# Side-chain chemistry at a minibinder interface with a SEC-C motif-containing protein

The site on this SEC-C motif-containing protein from Bacteroidota posed a mixed chemical problem. Aromatic and aliphatic side chains lay among charged groups and exposed loop backbone, so a binder had to cover nonpolar surface while finding partners for the polar atoms around it.

The target sequence was: MYSIFKKIKLIRQAALAKNHFSNDEIVPAAVTQFICCDCGQENSVKIFPYESGFPIFQIYDEDKVLSRNELLENKIVTETSRRISYLGELTVNDLPTLYFGTDCQNCYSKYFCVFSYGEWQPGLTLLKISGVWEYEELE

The starting design, a 74-residue minibinder, was: MRRRRRRLLRALRFLRRELERLEKKNPDSKLIKTIRRILKMLKFALDDPDDDPTDSEIEYVKYLARRAIRRARQ

The two are predicted to dock like this:
């Protein structure tokens, strides 16, 4: 898992086995798989709460990696409600939202993953993966 | 309420010190702006007594701060 600082272009969304995890399913990590768009390799994704990912605002601040419009149009995030807007303007389910880059283990094609984690309602903690997208760097 | 504010103040002080260190060590680091934005989050949470952050929101901001500083030290 790595941070992304270069401008990118999203290519297509990868198939993802599971995208929702409640607190009893995160023991101690949310584990799922995506299928590489290029080679068909199954890739394991393991997300540890408060250990995995980088703030999503690194992606859209100054439109450095992806613009706010690109994130909204691809339905990666939504506009954050007033209550939680201090964590950023764009979130998944009004929860703290993070991203990471990862490569296919077989062909090394590049993937952009976005997820949120936090208390969704009293007694229920939710990890939601918005999706996994193949991307290319724009230089 | 009071316990959450104390935790936020500790996080704020810690992150401010680490930002000063990063600015001296690597003033061109792309992480400086990220850390400043996290400081804004902490200040906003402290200024609104009626809308205190949850424990998970506090842990998120603390995680982001530690992550950014760790990468800055690489």
């Amino acid at each position: 898992m790595y941070s992304i600082f270069k401008k990118i272009k999203l290519i297509r969304q990868a198939a993802l086995a599971k995208n929702h995890f409640s607190n009893d399913e995160i023991v101690p990590a949310a584990v799922t798989q995506f299928i590489c768009c290029d080679c068909g390799q199954e890739n394991s994704v393991k997300i540890f709460p408060y250990e995995s990912g980088f703030p999503i605002f690194q992606i859209y601040d100054e439109d450095k990696v992806l613009s706010r419009n690109e994130l909204l149009e691809n339905k990666i995030v939504t506009e954050t409600s007033r209550r939680i807007s201090y964590l950023g303007e764009l979130t998944v389910n009004d929860l703290p939202t993070l991203y990471f880059g990862t490569d296919c283990q077989n062909c090394y094609s590049k993937y952009f993953c976005v997820f949120s984690y936090g208390e969704w309602q009293p007694g229920l903690t939710l990890l939601k993966i918005s999706g996994v997208w193949e991307y290319e760097e724009l230089e | 309420m009071r316990r959450r504010r104390r935790r936020l103040l500790r996080a704020l002080r810690f992150l401010r010190r680490e930002l000063e260190r990063l600015e001296k060590k690597n003033p061109d680091s792309k992480l400086i702006k990220t850390i400043r934005r996290i400081l804004k989050m902490l200040k906003f949470a402290l200024d609104d007594p009626d809308d205190d952050p949850t424990d998970s929101e506090i842990e998120y901001v603390k995680y982001l701060a530690r992550r950014a500083i760790r990468r800055a030290r690489q």

The binder faced the target with its second and third helices and the loop between them. Each new design was made from, and compared with, the best so far, called the incumbent. All structures and binding outcomes described here were computed rather than measured.

## 1. Y60L, L64V and R71Y

Predicted affinity following Y60L, L64V and R71Y, all in helix 3, turned out lower. Binder Y60 had rested on target L87, P96 and L98; leucine kept P96 but otherwise shifted to target Y50, Y117 and G118. Binder V64 still met target P55 and F57, while Y71 exchanged a hydrogen bond to target S3 for packing on F5 and Q58. Binder Y63 also lost its hydrogen bonds to the target backbone. These losses may have outweighed the new contacts, although no change was isolated.

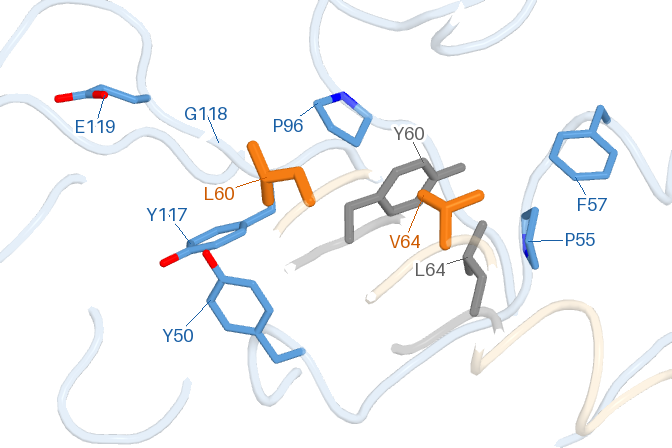
Y60L and L64V, with old side chains in gray, new ones in orange, and target residues including Y50, P55, F57 and P96 in blue. These views use one predicted model apiece and draw its polar contacts as dashes; some don't hold up in repeat predictions, and the text doesn't count them.

## 2. R37H

Against the incumbent, the R37H design lost heavily on predicted affinity. From helix 2, binder R37 had lain against target F57 and formed salt bridges with D61 and E89. With histidine, the binder could not be placed reliably. This shorter, mostly neutral side chain was probably a poor partner for the acidic pair.

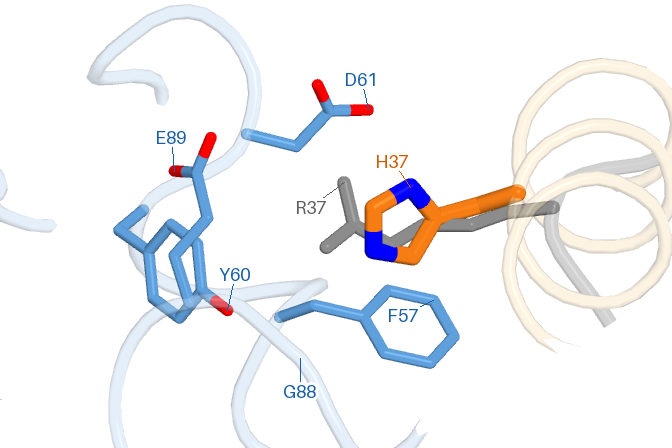
R37H beside target F57, D61 and E89.

## 3. T34Q and R71V

The design carrying T34Q and R71V was predicted to bind far less strongly than the incumbent. Binder T34, in helix 2, had only grazed target F57 and Q58, and binder R71 had hydrogen-bonded to target S3. No dependable arrangement emerged for the new complex, and those modest original contacts did not explain so large a loss.

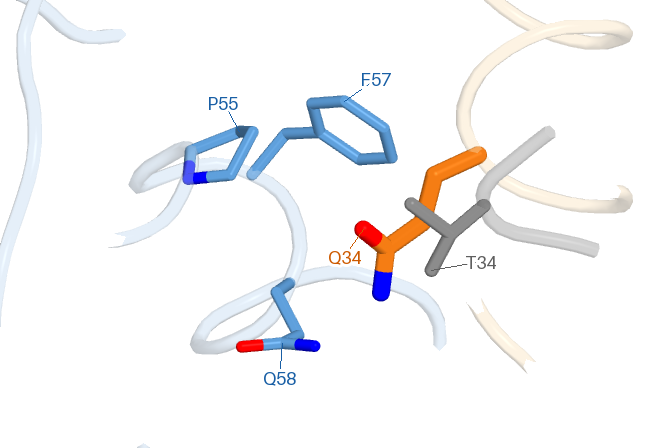
T34Q near target P55, F57 and Q58.

## 4. R37V and Y60I

Modelled affinity after R37V and Y60I was much lower. The binder's placement was uncertain, so only the old contacts could be interpreted. Valine could not reproduce the salt bridges to target D61 and E89, and isoleucine lacked the ring that had covered target L87, P96 and L98. Either could have contributed.

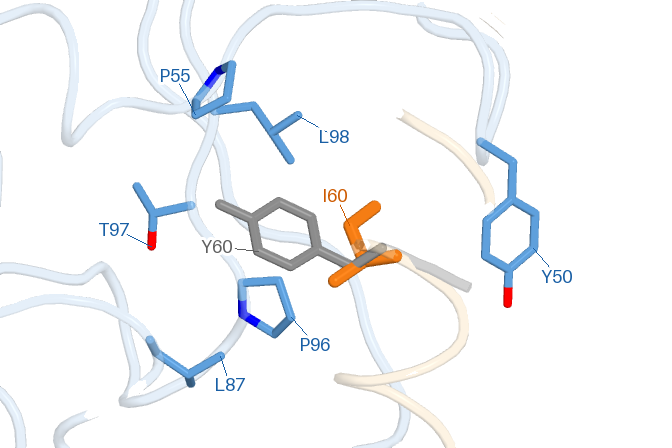
Y60I among target L87, P96 and L98.

## 5. K30R, F44Y and P53H

The combination of K30R, F44Y and P53H won on predicted affinity and became the incumbent. In helix 2, binder K30 had sat near the like charge of target K64, whereas arginine packed on target F5. Binder Y44 preserved the contact with target Y86, and in the loop H53 packed on and hydrogen-bonded to that same tyrosine, which proline had scarcely reached. Binder R66 gained a hydrogen bond to the backbone of target Y50, while binder D51 lost its salt bridge to target R83. Reduced repulsion and better enclosure of the tyrosine were plausible, but inseparable, causes.

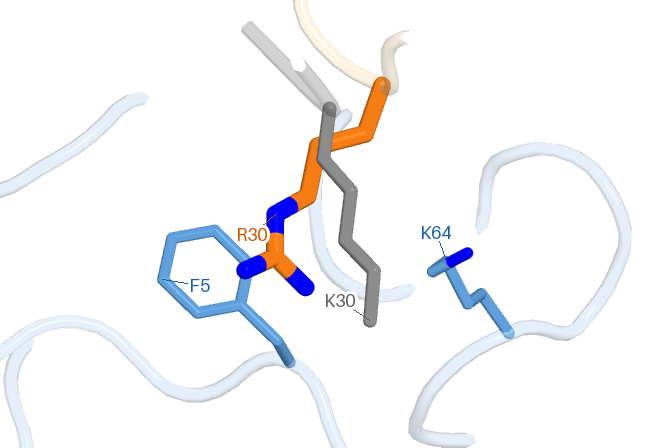
K30R with target F5 and K64.

## 6. K33A

The K33A design was computed to bind about as strongly as the incumbent, which was retained. Binder K33, in helix 2, had leaned on target D61 in this background; alanine made no steady contact. A hydrogen bond from the backbone of binder S56 to target Y50 also disappeared. Neither interaction appeared to contribute much.

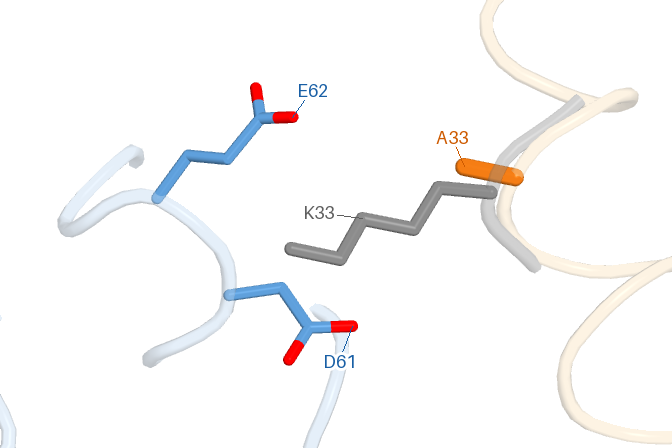
K33A opposite target D61 and E62.

## 7. R71E

Predicted affinity following R71E turned out higher, and the change was carried forward. Near the end of helix 3, arginine had packed on target F5, whereas glutamate merely brushed target F54. The contacts did not explain the gain, though reducing the positive charge of an arginine-rich helix may have helped.

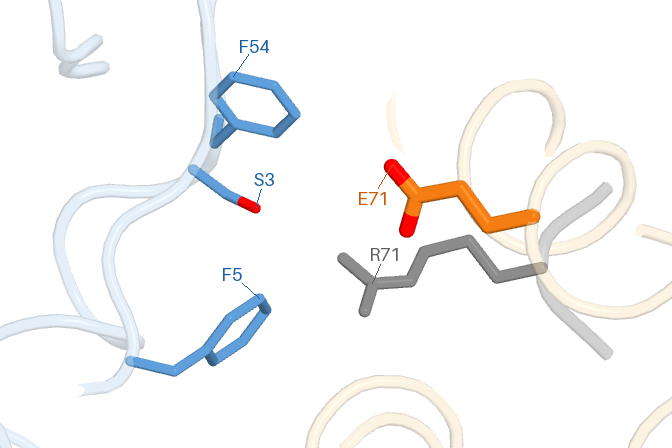
R71E near target S3, F5 and F54.

## 8. K33P, E59N and Y63Q

Against the incumbent, the design with K33P, E59N and Y63Q lost on modelled affinity. Proline removed the salt bridge that binder K33 now made with target E62 and, lacking an amide hydrogen, may have disturbed helix 2. In helix 3, N59 stayed against target Y50. Binder Y63 had packed on target Y50 and E51 and hydrogen-bonded to the backbone of E51, S52 and G53; glutamine retained only the Y50 and S52 contacts.

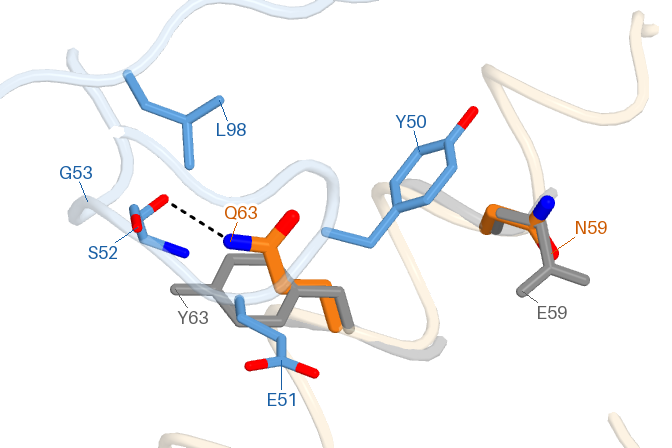
Y63Q and E59N along target Y50, E51, S52 and G53.

## 9. K33P and Y63Q

With only K33P and Y63Q, the design was again predicted to bind less strongly, so the loss did not require E59N. Proline gave up the salt bridge to target E62 as before. Glutamine packed on target Y50 and E51 and hydrogen-bonded to Y117 and the S52 backbone. Since alanine had been tolerated at binder position 33, helix distortion seemed likelier than the missing charge, but Y63Q could not be excluded.

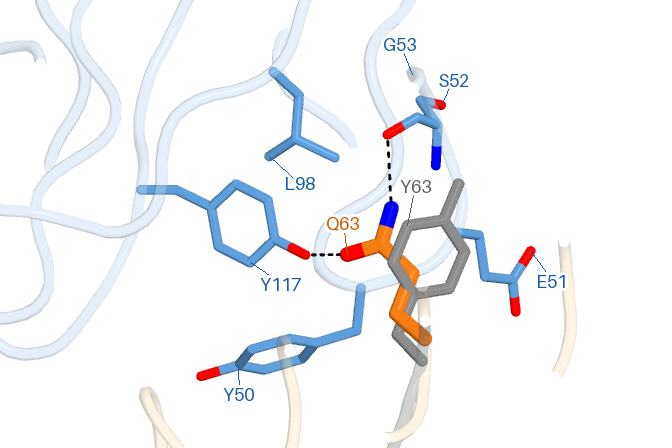
Y63Q with target Y50, E51, S52 and Y117.

## 10. E59N

Computed affinity following E59N alone was essentially unchanged, and the incumbent stood. Glutamate and asparagine each rested on target Y50, suggesting that this contact did not need a negative charge.

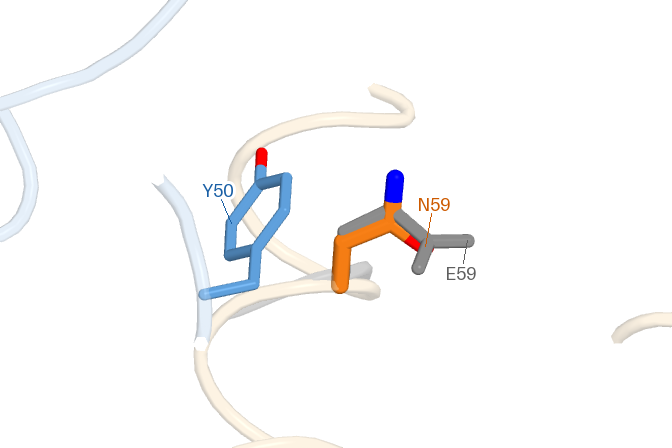
E59N beside target Y50.

## 11. A45I and Y63Q

The design pairing A45I with Y63Q beat the incumbent on predicted affinity and replaced it. Binder A45, in helix 2, had made no steady contact, but the larger isoleucine reached target Y86. Binder Q63 kept target Y50 and the S52 backbone while giving up E51 and G53, and binder T34 gained a hydrogen bond to target Q58. Added nonpolar packing was a plausible source of the gain, although neither change was tested alone.

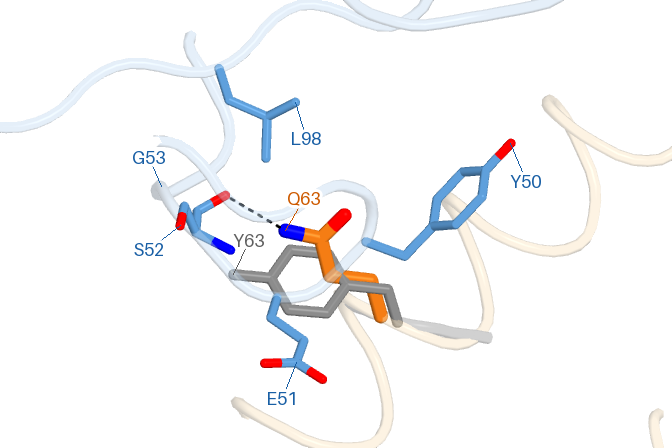
Y63Q facing target Y50, E51, S52 and G53.

## 12. R37H and D55H

The design with R37H and D55H was expected to bind less strongly than the incumbent. Binder H37 still touched target F57 and hydrogen-bonded to D61, but the salt bridges to D61 and E89 were gone. In helix 3, H55 made a backbone hydrogen bond to target E119, which aspartate had hardly touched. Neither this bond nor removing arginine from beside the like-charged target R68 appeared to compensate.

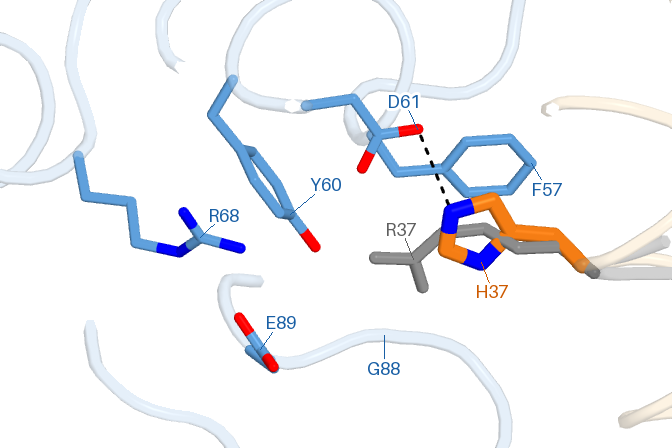
R37H among target F57, D61, R68 and E89.

## 13. E59N

Predicted affinity following E59N, now in the background containing I45 and Q63, remained about the same, and the change was not kept. Packing on target Y50 persisted, so the position seemed tolerant whether tyrosine or glutamine lay one helical turn away.

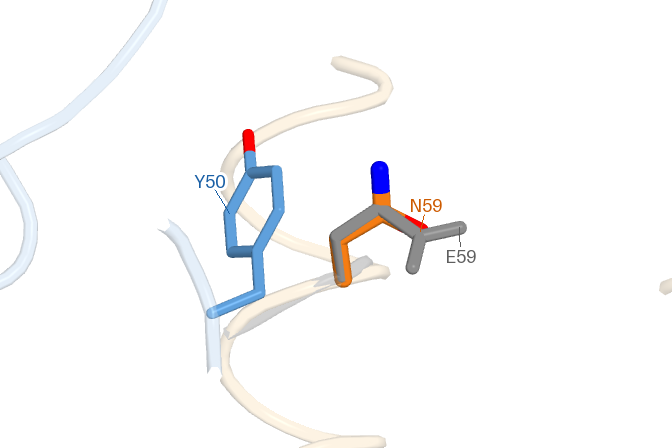
E59N and target Y50.

## 14. T34Q, R37H and Q63H

Against the incumbent, the combination of T34Q, R37H and Q63H lost by a wide margin on computed affinity. Binder Q34 kept the hydrogen bond to target Q58 but no longer packed on F57. Binder H37 offered a hydrogen bond to target D61 in place of the salt bridges. Binder H63 packed on target Y50 and E51 and bonded to the backbone of Y50 and G53 instead of S52. The loss exceeded that of design 12, hinting at a further cost from position 34 or 63.

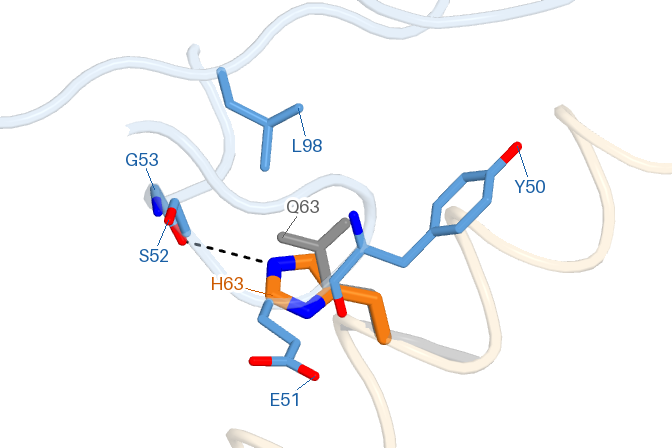
Q63H against target Y50, E51, S52 and G53.

## 15. R37H and D51F

The design carrying R37H and D51F was modelled as binding more weakly than the incumbent. Histidine again met target F57 and D61 without salt bridges, and binder loop position 51 made no lasting contact before or after. Binder T34 and L64 also came away from target F57, and binder Q63 lost its bond to target S52, suggesting a wider loosening of the interface.

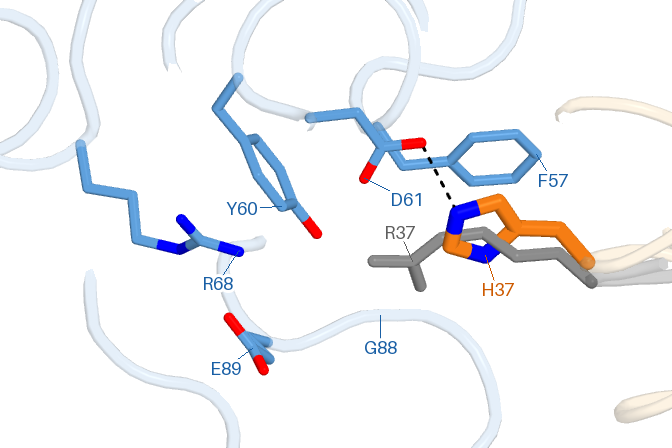
R37H with target F57, D61 and E89.

## 16. M41I

Modelled affinity after M41I was about level, so methionine was retained. From helix 2, it had spanned target F57, Y86 and L87. The shorter, branched isoleucine reached only Y86 and L87, and binder T34 also lost its packing on target F57. The remaining nonpolar contact apparently sufficed.

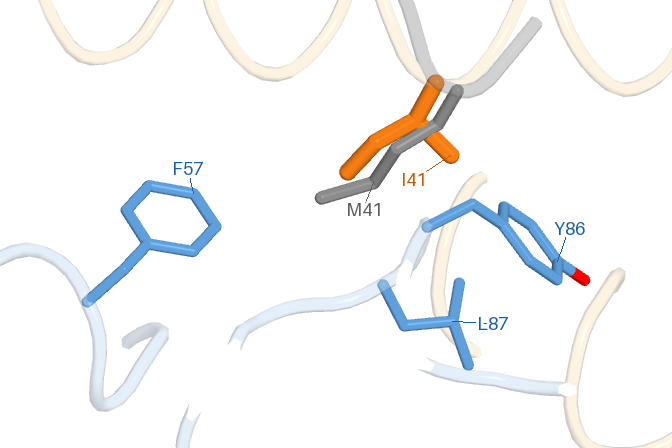
M41I among target F57, Y86 and L87.

## 17. R37Y and Y60E

The design with R37Y and Y60E fell far behind the incumbent on predicted affinity. No trustworthy model of the complex resulted. Tyrosine removed the positive charge facing target D61 and E89, while glutamate would have brought a carboxylate to the nonpolar target L87, P96 and L98. Both were plausible penalties.

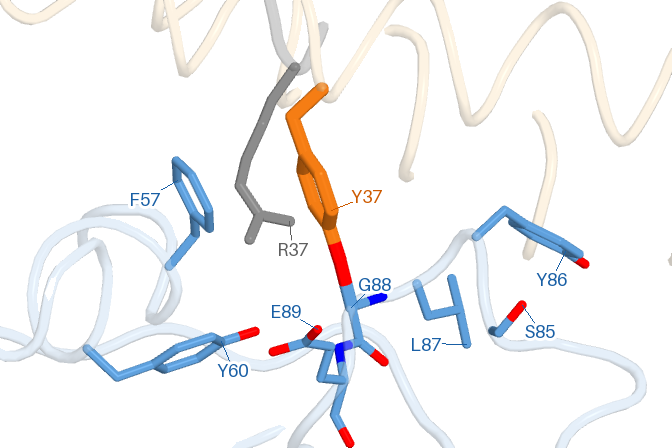
R37Y near target F57, Y86, L87 and E89.

## 18. E59V

The E59V design was predicted to bind about as strongly as the incumbent and was not adopted. Valine, like glutamate, lay against target Y50. The backbone of binder D52 gained a hydrogen bond to target R83, while binder Q63 and R66 lost their bonds to the target backbone and binder L64 left target F57. These shifts may have been minor or offsetting.

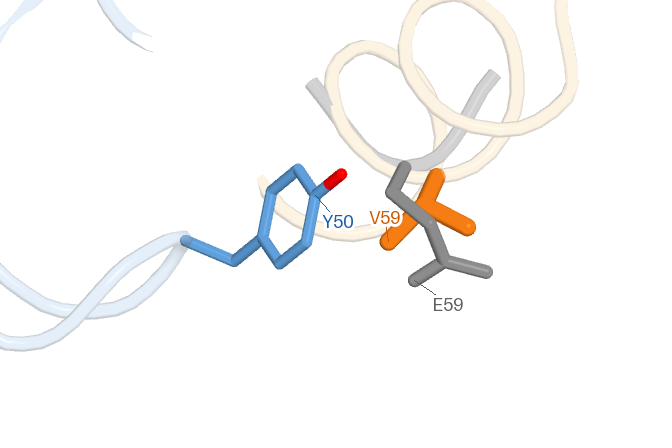
E59V next to target Y50.

## 19. R37N and D52W

Computed affinity following R37N and D52W turned out lower. Asparagine behaved much like histidine, touching target F57 and hydrogen-bonding to D61 without salt bridges. In the binder loop, D52 had skimmed target R83, and tryptophan found no stable partner. The missing positive charge was the likelier cause, though it was not isolated.

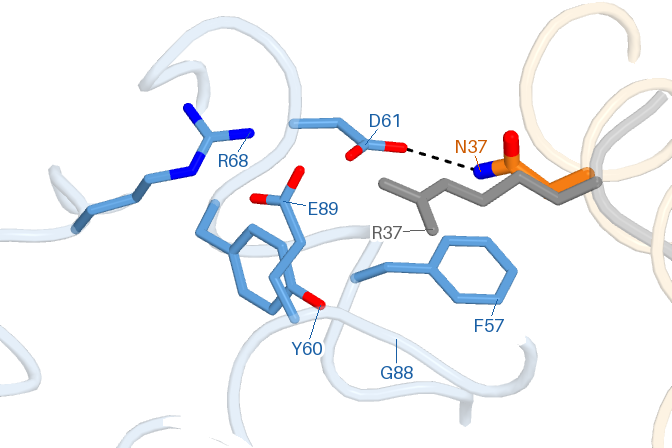
R37N among target F57, D61, R68 and E89.

## The resulting design and the preferences of the site

The best design overall was design 11, which carried K30R, F44Y, A45I, P53H, Y63Q and R71E and was predicted to bind far better than the start, with a confidently modelled interface.

Its sequence was: MRRRRRRLLRALRFLRRELERLEKKNPDSRLIKTIRRILKMLKYILDDPDDDHTDSEIEYVKQLARRAIREARQ

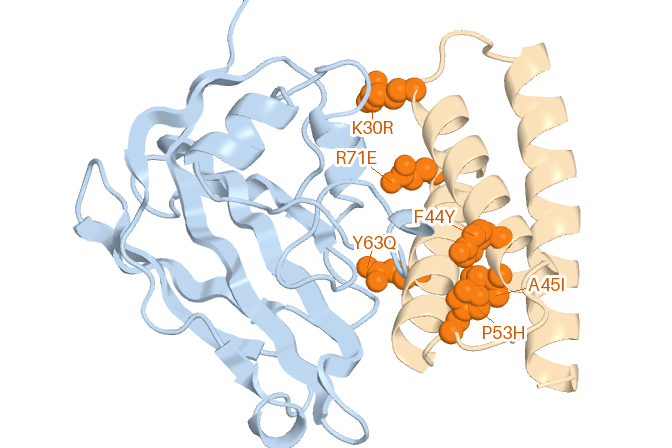
The whole final complex, with the target in pale blue, the binder in pale orange, and side chains that differ from the start as orange spheres.

The predictions most consistently favored arginine at binder position 37, long enough to lie on target F57 while pairing with D61 and E89. Every design that replaced it fared worse, although only histidine was tested alone. They also favored surrounding target Y86, with nonpolar side chains at binder positions 41 and 45, an aromatic ring at 44 and a hydrogen-bonding histidine at 53; these gains, like that involving R30, came in combinations. Tyrosine appeared preferable at binder position 60, over target L87, P96 and L98, though it was never changed alone. Binder S56, E57 and R67 supplied further polar contacts but were not varied.

Elsewhere on the binder the predictions allowed more freedom. Position 63 reached the target backbone with tyrosine or glutamine, position 59 accepted acidic, polar or nonpolar side chains, position 33 tolerated alanine, and position 71 did better with glutamate than arginine. They argued against giving up R37 and, less certainly, against proline within helix 2, glutamine at position 34, and aliphatic or acidic replacements for binder Y60.